Designing a minibinder against the endoribonuclease YoeB

The site on YoeB, a bacterial endoribonuclease, presents several kinds of chemistry at once. Its strands expose leucines and valines, while the helix and loops around them carry acids, histidines and tyrosines, with basic side chains nearby. A binder has to cover nonpolar surface without stripping water from charged groups and leaving them unpaired.

The target sequence is: MRLVFEDQGWEDYTSWLKNDRKMLARINRLIEDVKRDPFTGIGKPEPLKYHLPGVWSRRIDDEHRLVYLVTDKEVVILAARYHY

The starting binder, 90 residues long, is: MEFVLLYFSGVAKKGDEEVPVTRIVLVPVKEPPTVGTVFKVPVDAVKGRYPDMDFTYRVKIIYNGKLLSEVDLSIDADAKDFVEVKVVPQ

A model of the two together, with the target as the first chain:
Amino acid sequence: MRLVFEDQGWEDYTSWLKNDRKMLARINRLIEDVKRDPFTGIGKPEPLKYHLPGVWSRRIDDEHRLVYLVTDKEVVILAARYHY
Amino acid sequence: MEFVLLYFSGVAKKGDEEVPVTRIVLVPVKEPPTVGTVFKVPVDAVKGRYPDMDFTYRVKIIYNGKLLSEVDLSIDADAKDFVEVKVVPQ
């Protein structure tokens, strides 16, 4: 499946580059596993169901989540860090 | 730790410029939110790369995969610090 970053997903992803190589490595591992199988794997994949159809989350760690949209051809990264 | 997911979908506007925008905010919670619960969301989290625009959002408030509430939210270009997202009856 093709990998796409929406604006927030890219902002979040790149925010890790300067100061947290271990976090970026974890996110990269999650993204590779999502591309292999968007519905099962590491990080406890959970669907948001019919409220946000095709949108899933996986745990990056206790605080952070990877949120992504699955289509027929693409995985779209929507968020990759906590913002509250 | 459990989270509420706030899904912001709408438009950012300035003059004749209008762009579609989405933002996601995860809010940690110790207990299920109820009607009247207010989330104070940082303005920067919901304006993203458009700090000088006006926003009109529809916000879905999601907990444990269930939609708790949907609300409209307007954010002025001059808004600072945070905006409030309130759980209302469906």

None of these binders has been made or assayed, so the structures and the effects on binding are all predictions.

In the starting model, the binder's second strand runs across the site. Its I24 rests on target V67, L78 and A79, its R23 pairs with target E11, and its V25, V27 and P28 gather around target Y84. Edits always refer to the binder. Each variant is built on the best design so far and compared with it, and its edits are kept only if it ranks higher.

K40W with R49V gives a predicted loss. Position 40, on the third strand, holds target Y84 through a backbone hydrogen bond that survives the change to tryptophan. In a binder loop, R49 gives up its salt bridge to target D7, and valine instead meets target E11 through packing and a backbone hydrogen bond. The missing charge pair is a plausible cost, although the two edits cannot be separated.

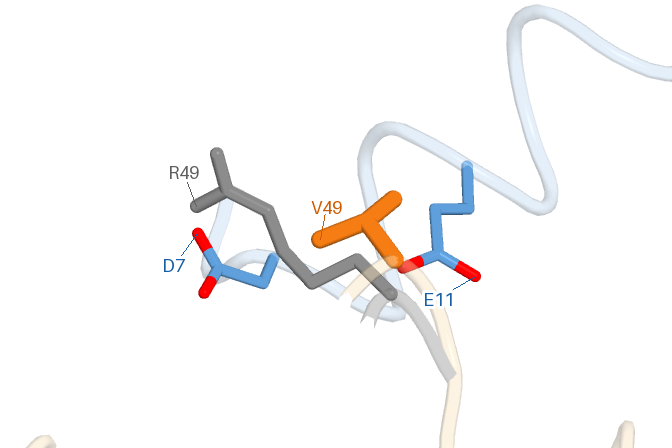
R49V is shown near target D7 and E11, with the old side chain gray, the new one orange and target residues blue. The close-ups each come from a single predicted structure, whose polar contacts are dashed; the text counts only contacts that most of the models share.

A45T, in the binder's first helix, ranks lower. Alanine only grazes target H83, whereas threonine packs against it, but binder P42 loses its contact with target Y84. The larger, branched side chain may gain its own contact by displacing a neighbor's.

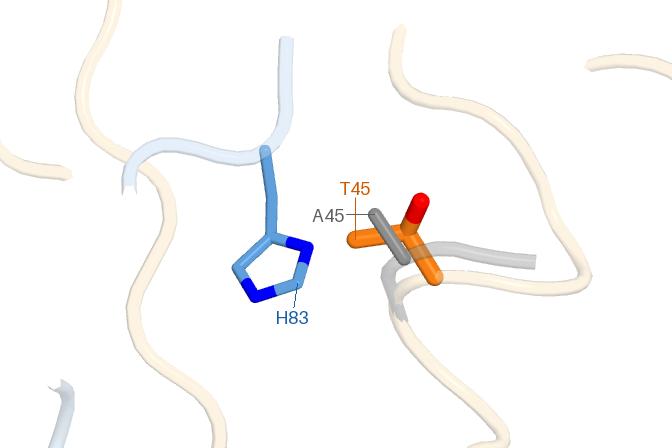
A45T is shown beside target H83.

Together, I24R and K60V are predicted to diminish binding. Arginine keeps the backbone hydrogen bond to target Q8, forms a salt bridge with target E6 and bonds to the backbone of target L78, but isoleucine's packing on the nonpolar patch is gone. On the fourth strand, valine loses the hydrogen bond from K60 to the backbone of target H51, and binder L67 loses its bond to that histidine too. The new polar contacts apparently do not repay what is given up.

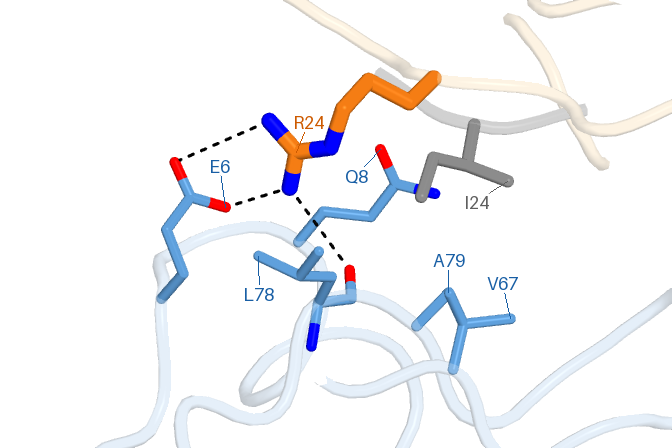
I24R is shown among target E6, Q8, V67, L78 and A79.

R49K with K60E gives a large predicted gain and becomes the best design so far. Lysine at binder position 49 preserves the salt bridge to target D7. Glutamate at 60 trades the bond to target H51 for a salt bridge with the target's own K49. Binder I62 shifts onto that lysine from target L52, while binder Y7 leaves L52 and binder L67 loses its bond to H51. Placing an acid near a target lysine seems the likelier source of the gain, but neither edit is tried alone.

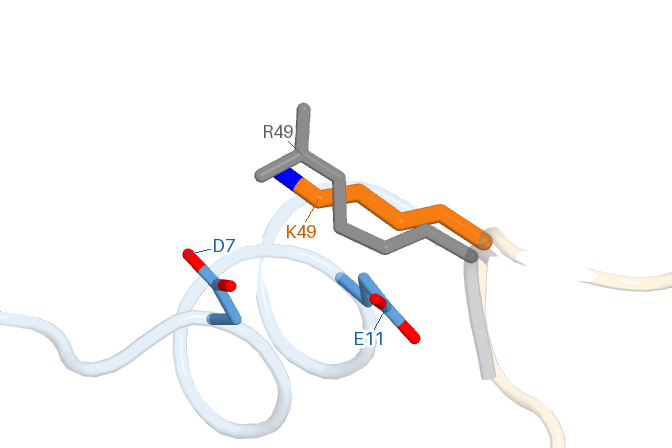
R49K is shown with target D7 and E11.

The variant carrying K40Q and E60F ranks far lower. Glutamine retains the backbone hydrogen bond to target Y84. Phenylalanine cannot form the salt bridge to target K49 and only brushes target H51, and binder I62 also leaves the lysine. This suggests that an aromatic ring is a poor substitute for an acid along this polar edge, though K40Q may contribute.

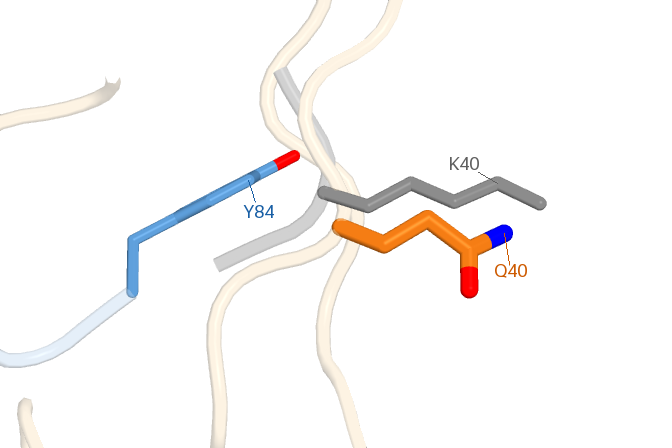
K40Q is shown next to target Y84.

A large predicted loss follows from V27F with P42L. The original valine and proline, on the second and third strands, both lie against target Y84. With the larger side chains, the binder cannot be placed reliably on the target, so there are no new contacts to interpret. Crowding around the tyrosine is one possible cause, and a disturbed binder fold is another.

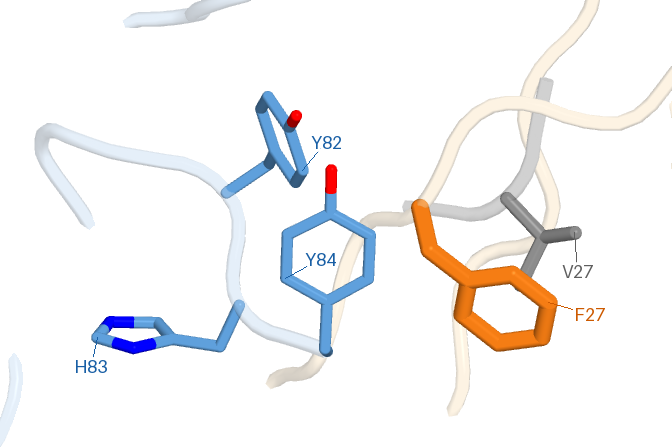
V27F is shown with target Y82, H83 and Y84.

M1R is predicted to boost binding and is carried forward. Methionine at the binder's N-terminus has no stable contact, while arginine just reaches target D62. A positive charge near this acidic loop may be favorable even without a firm pairing. The salt bridge from binder E60 to target K49 disappears, so a design can improve without it, and the contacts explain this gain only in part.

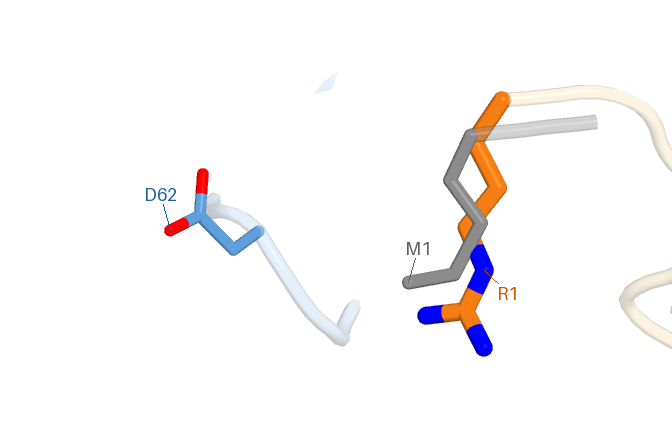
M1R is shown near target D62.

P28R, on the second strand, ranks far lower. Proline lies against target Y82 and Y84. Arginine stays on Y82, adding a backbone hydrogen bond there and a salt bridge to target E63, but it leaves Y84. Binder V25 also leaves Y84, and binder L26 moves from target L48 and V67 toward Y82. The compact proline probably helps seat the strand in a way that an added charge pair cannot replace.

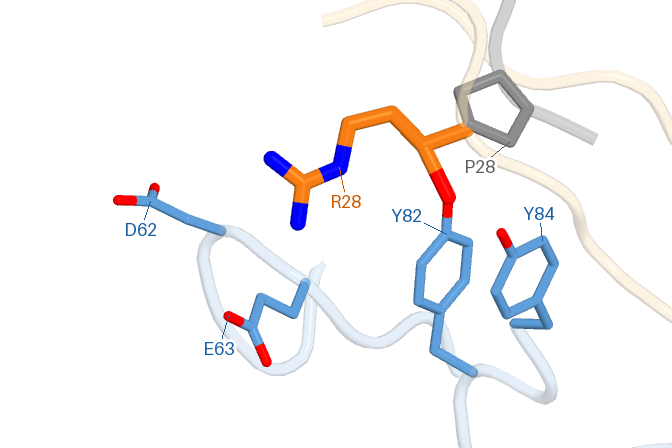
P28R is shown among target D62, E63, Y82 and Y84.

Combining R23K and P42Y is predicted to diminish binding sharply. Beforehand, R23 lies along target Q8 and pairs with target E11, and P42 touches target Y84. Afterward, the model offers no trustworthy arrangement of the complex. Lysine keeps the charge with less reach, and tyrosine is much bulkier than proline. Both variants that replace P42 end this way, which casts suspicion on that change without isolating it.

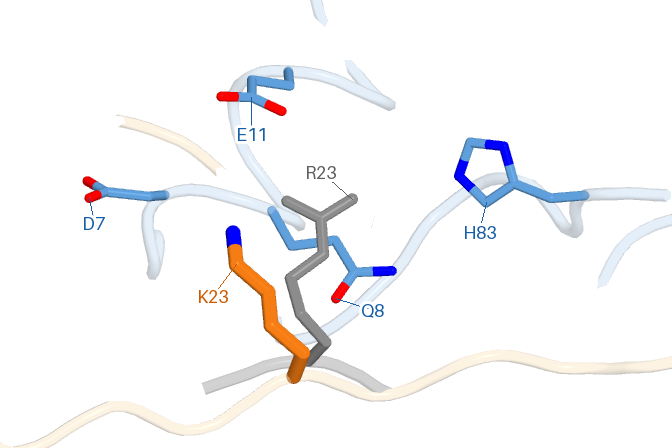
R23K is shown with target D7, Q8, E11 and H83.

F39I, on the third strand, brings a large predicted loss. Phenylalanine makes only a glancing contact with target Y84, and isoleucine makes no lasting one. Elsewhere, binder V25 loses Y84 and binder L26 loses target L48 and V67. A reasonable inference is that the ring supports the second strand, and so matters more than its direct contact suggests.

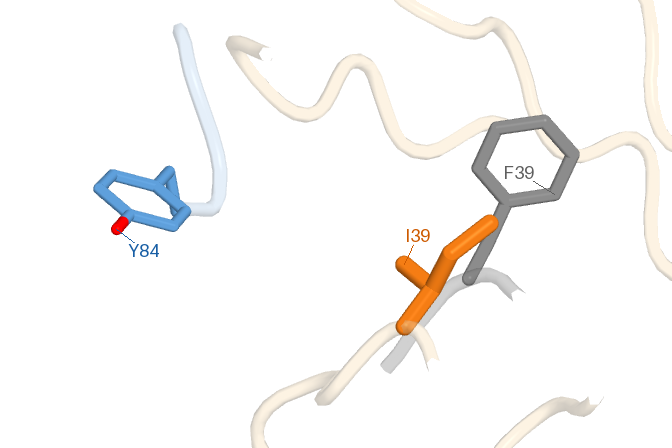
F39I is shown beside target Y84.

With L5Y, on the first strand, the design ranks far lower. Leucine touches target V55, whereas tyrosine lies against target L48 and hydrogen bonds to target S57. Binder R1 and F3 also gain contacts with target E63. However, binder I24 loses target A79, and binder L26 loses target L48 and V67. The large ring may be taking room that the central nonpolar side chains use better.

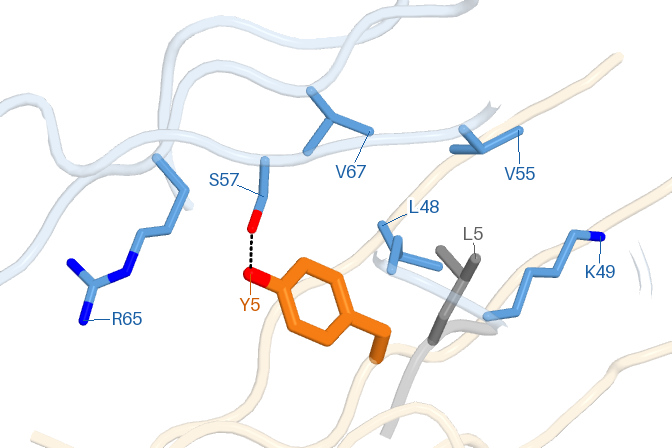
L5Y is shown among target L48, K49, V55, S57, R65 and V67.

S9K with N64G yields a predicted loss. Position 9, on the first strand, has no persistent contact before or after, and loop position 64 skims target Y50 either way. The edited residues' own contacts therefore do not explain the result. The effect may be indirect, since binder L26 slips off target L48 and V67 and binder I62 leaves target K49.

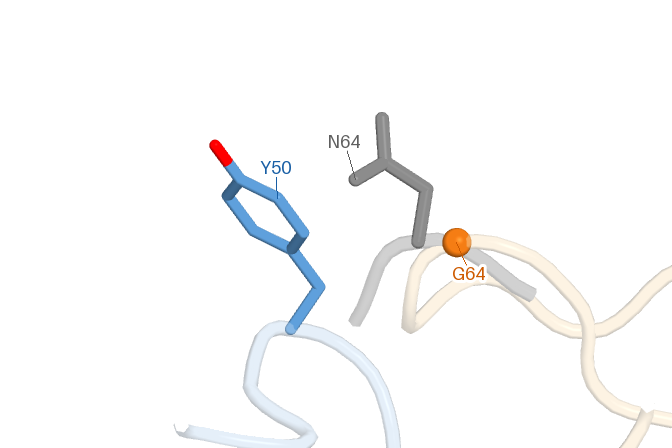
N64G is shown near target Y50.

The pair K40T and I62F ranks far lower. Threonine loses the backbone hydrogen bond to target Y84 that tryptophan and glutamine both keep, perhaps because branching close to the backbone alters the strand. On the fourth strand, phenylalanine settles against target H51 and L52 in place of target K49. Binder L26 also loses target L48. Either edit could be responsible.

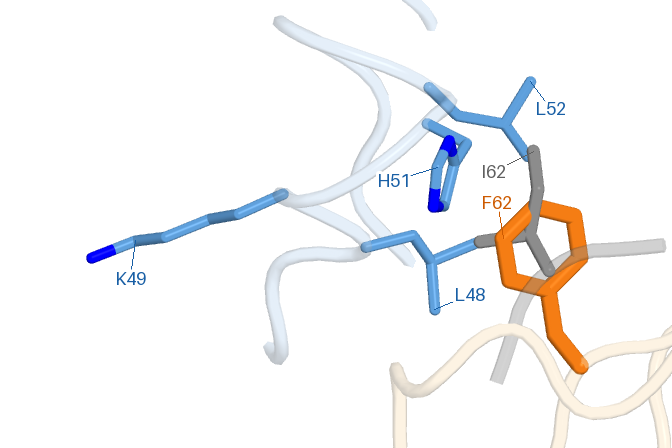
I62F is shown with target L48, K49, H51 and L52.

L26N and I61V together produce a large predicted loss. Leucine on the second strand spans target L48, R65 and V67. Asparagine keeps R65 and touches target Y82, but leaves the nonpolar residues, and binder G65 loses its backbone bond to target Y50. Position 61, on the fourth strand, has no stable target contact in either form. A polar amide facing a greasy patch is the more obvious liability, though I61V could affect the fold.

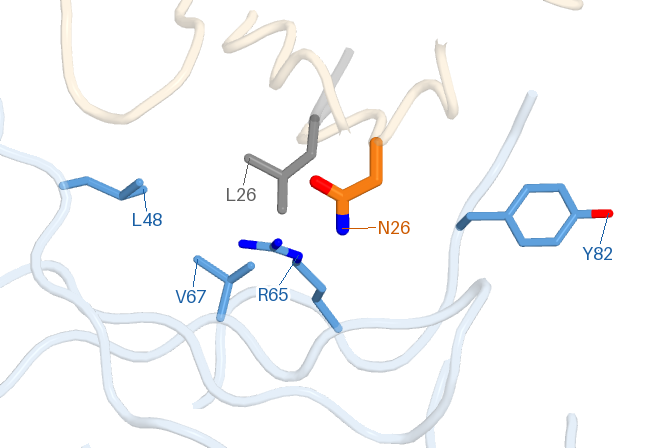
L26N is shown among target L48, R65, V67 and Y82.

R1D with V27M is predicted to diminish binding greatly. Aspartate exchanges a faint contact with target D62 for a faint one with target R65, and puts a negative charge near the acidic loop. Methionine still reaches target Y84, but binder I24, V25 and L26 lose target A79, Y84 and L48, respectively. Charge repulsion and a displaced second strand are both plausible causes.

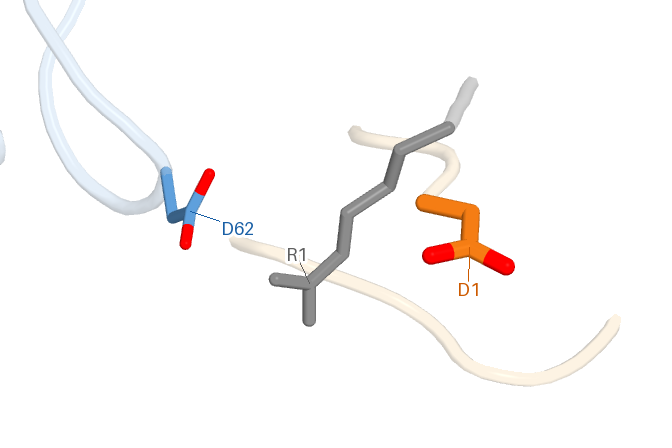
R1D is shown near target D62.

T22R with K49R ranks higher and becomes the best design so far. Threonine on the second strand hardly reaches target E6 and Q8, while arginine forms a salt bridge with E6 and lies against target L78. Its long aliphatic stem and charged tip suit a place where a nonpolar patch meets an acid. Binder position 49 returns to arginine, keeping the salt bridge to target D7 and adding packing there. Binder R1 now pairs with target D62, and binder L5 and Y7 gain target L48 and K49, respectively. The two edits may share the credit.

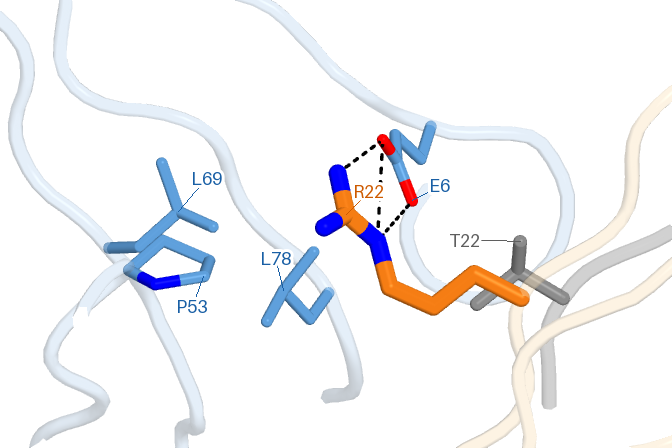
T22R is shown with target E6, P53, L69 and L78.

R22Y gives a large predicted loss. Tyrosine abandons both the salt bridge to target E6 and the packing on target L78, and only grazes target Q8. Binder R1 loses its pairing with target D62, and binder Y7 leaves target K49 and V55. The bridge from binder E60 to target K49 returns without rescuing the design. This single edit supports the inference that position 22 benefits from arginine's charge and flexible reach, and that size alone is not enough.

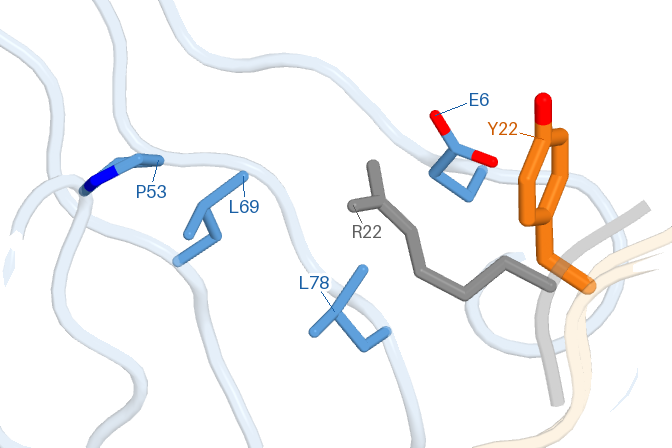
R22Y is shown with target E6, P53, L69 and L78.

The best design overall differs from the start by M1R, T22R and K60E. It ranks far higher than the starting binder, and its interface is modelled with confidence. Its sequence is: REFVLLYFSGVAKKGDEEVPVRRIVLVPVKEPPTVGTVFKVPVDAVKGRYPDMDFTYRVEIIYNGKLLSEVDLSIDADAKDFVEVKVVPQ

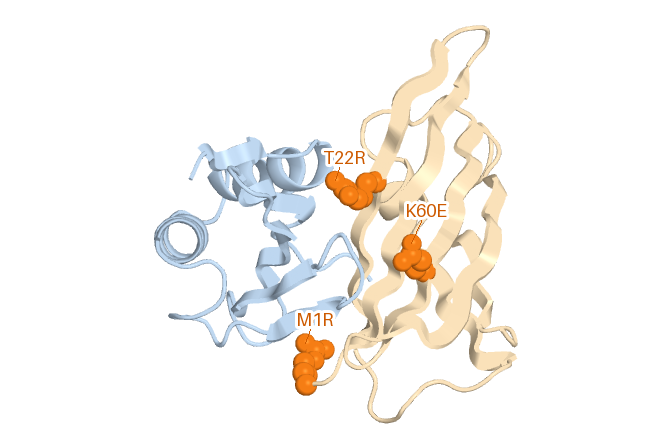
The final complex is shown with the target pale blue, the binder pale orange and the side chains that differ from the start as orange spheres.

The predictions favor a binder whose second strand keeps a closely fitted nonpolar center. Binder I24 covers target V67, L78 and A79, and binder L26 covers target L48 and R65. Compact side chains at binder V25, V27 and P42 surround target Y84, helped by the ring of binder F39 and the backbone bond from binder K40. Nearby, binder P28 meets target Y82, and the small binder A45 meets target H83.

Around that center, the predictions favor complementary charge: arginines at binder positions 1, 22, 23 and 49 face target D62, E6, E11 and D7, respectively. Single edits support positions 1 and 22, while the evidence for the others comes from paired edits. The same caution applies to glutamate at binder position 60, which lies near target K49 and ends up hydrogen bonded to target H51.

The changes to avoid, on this computed evidence, are polar side chains at binder positions 24 and 26, added bulk at 5, 27, 42, 45 and 62, and removal of P28 or F39, although several of these are seen only alongside another edit. A new salt bridge or hydrogen bond tends to rank poorly when it comes at the expense of the central packing.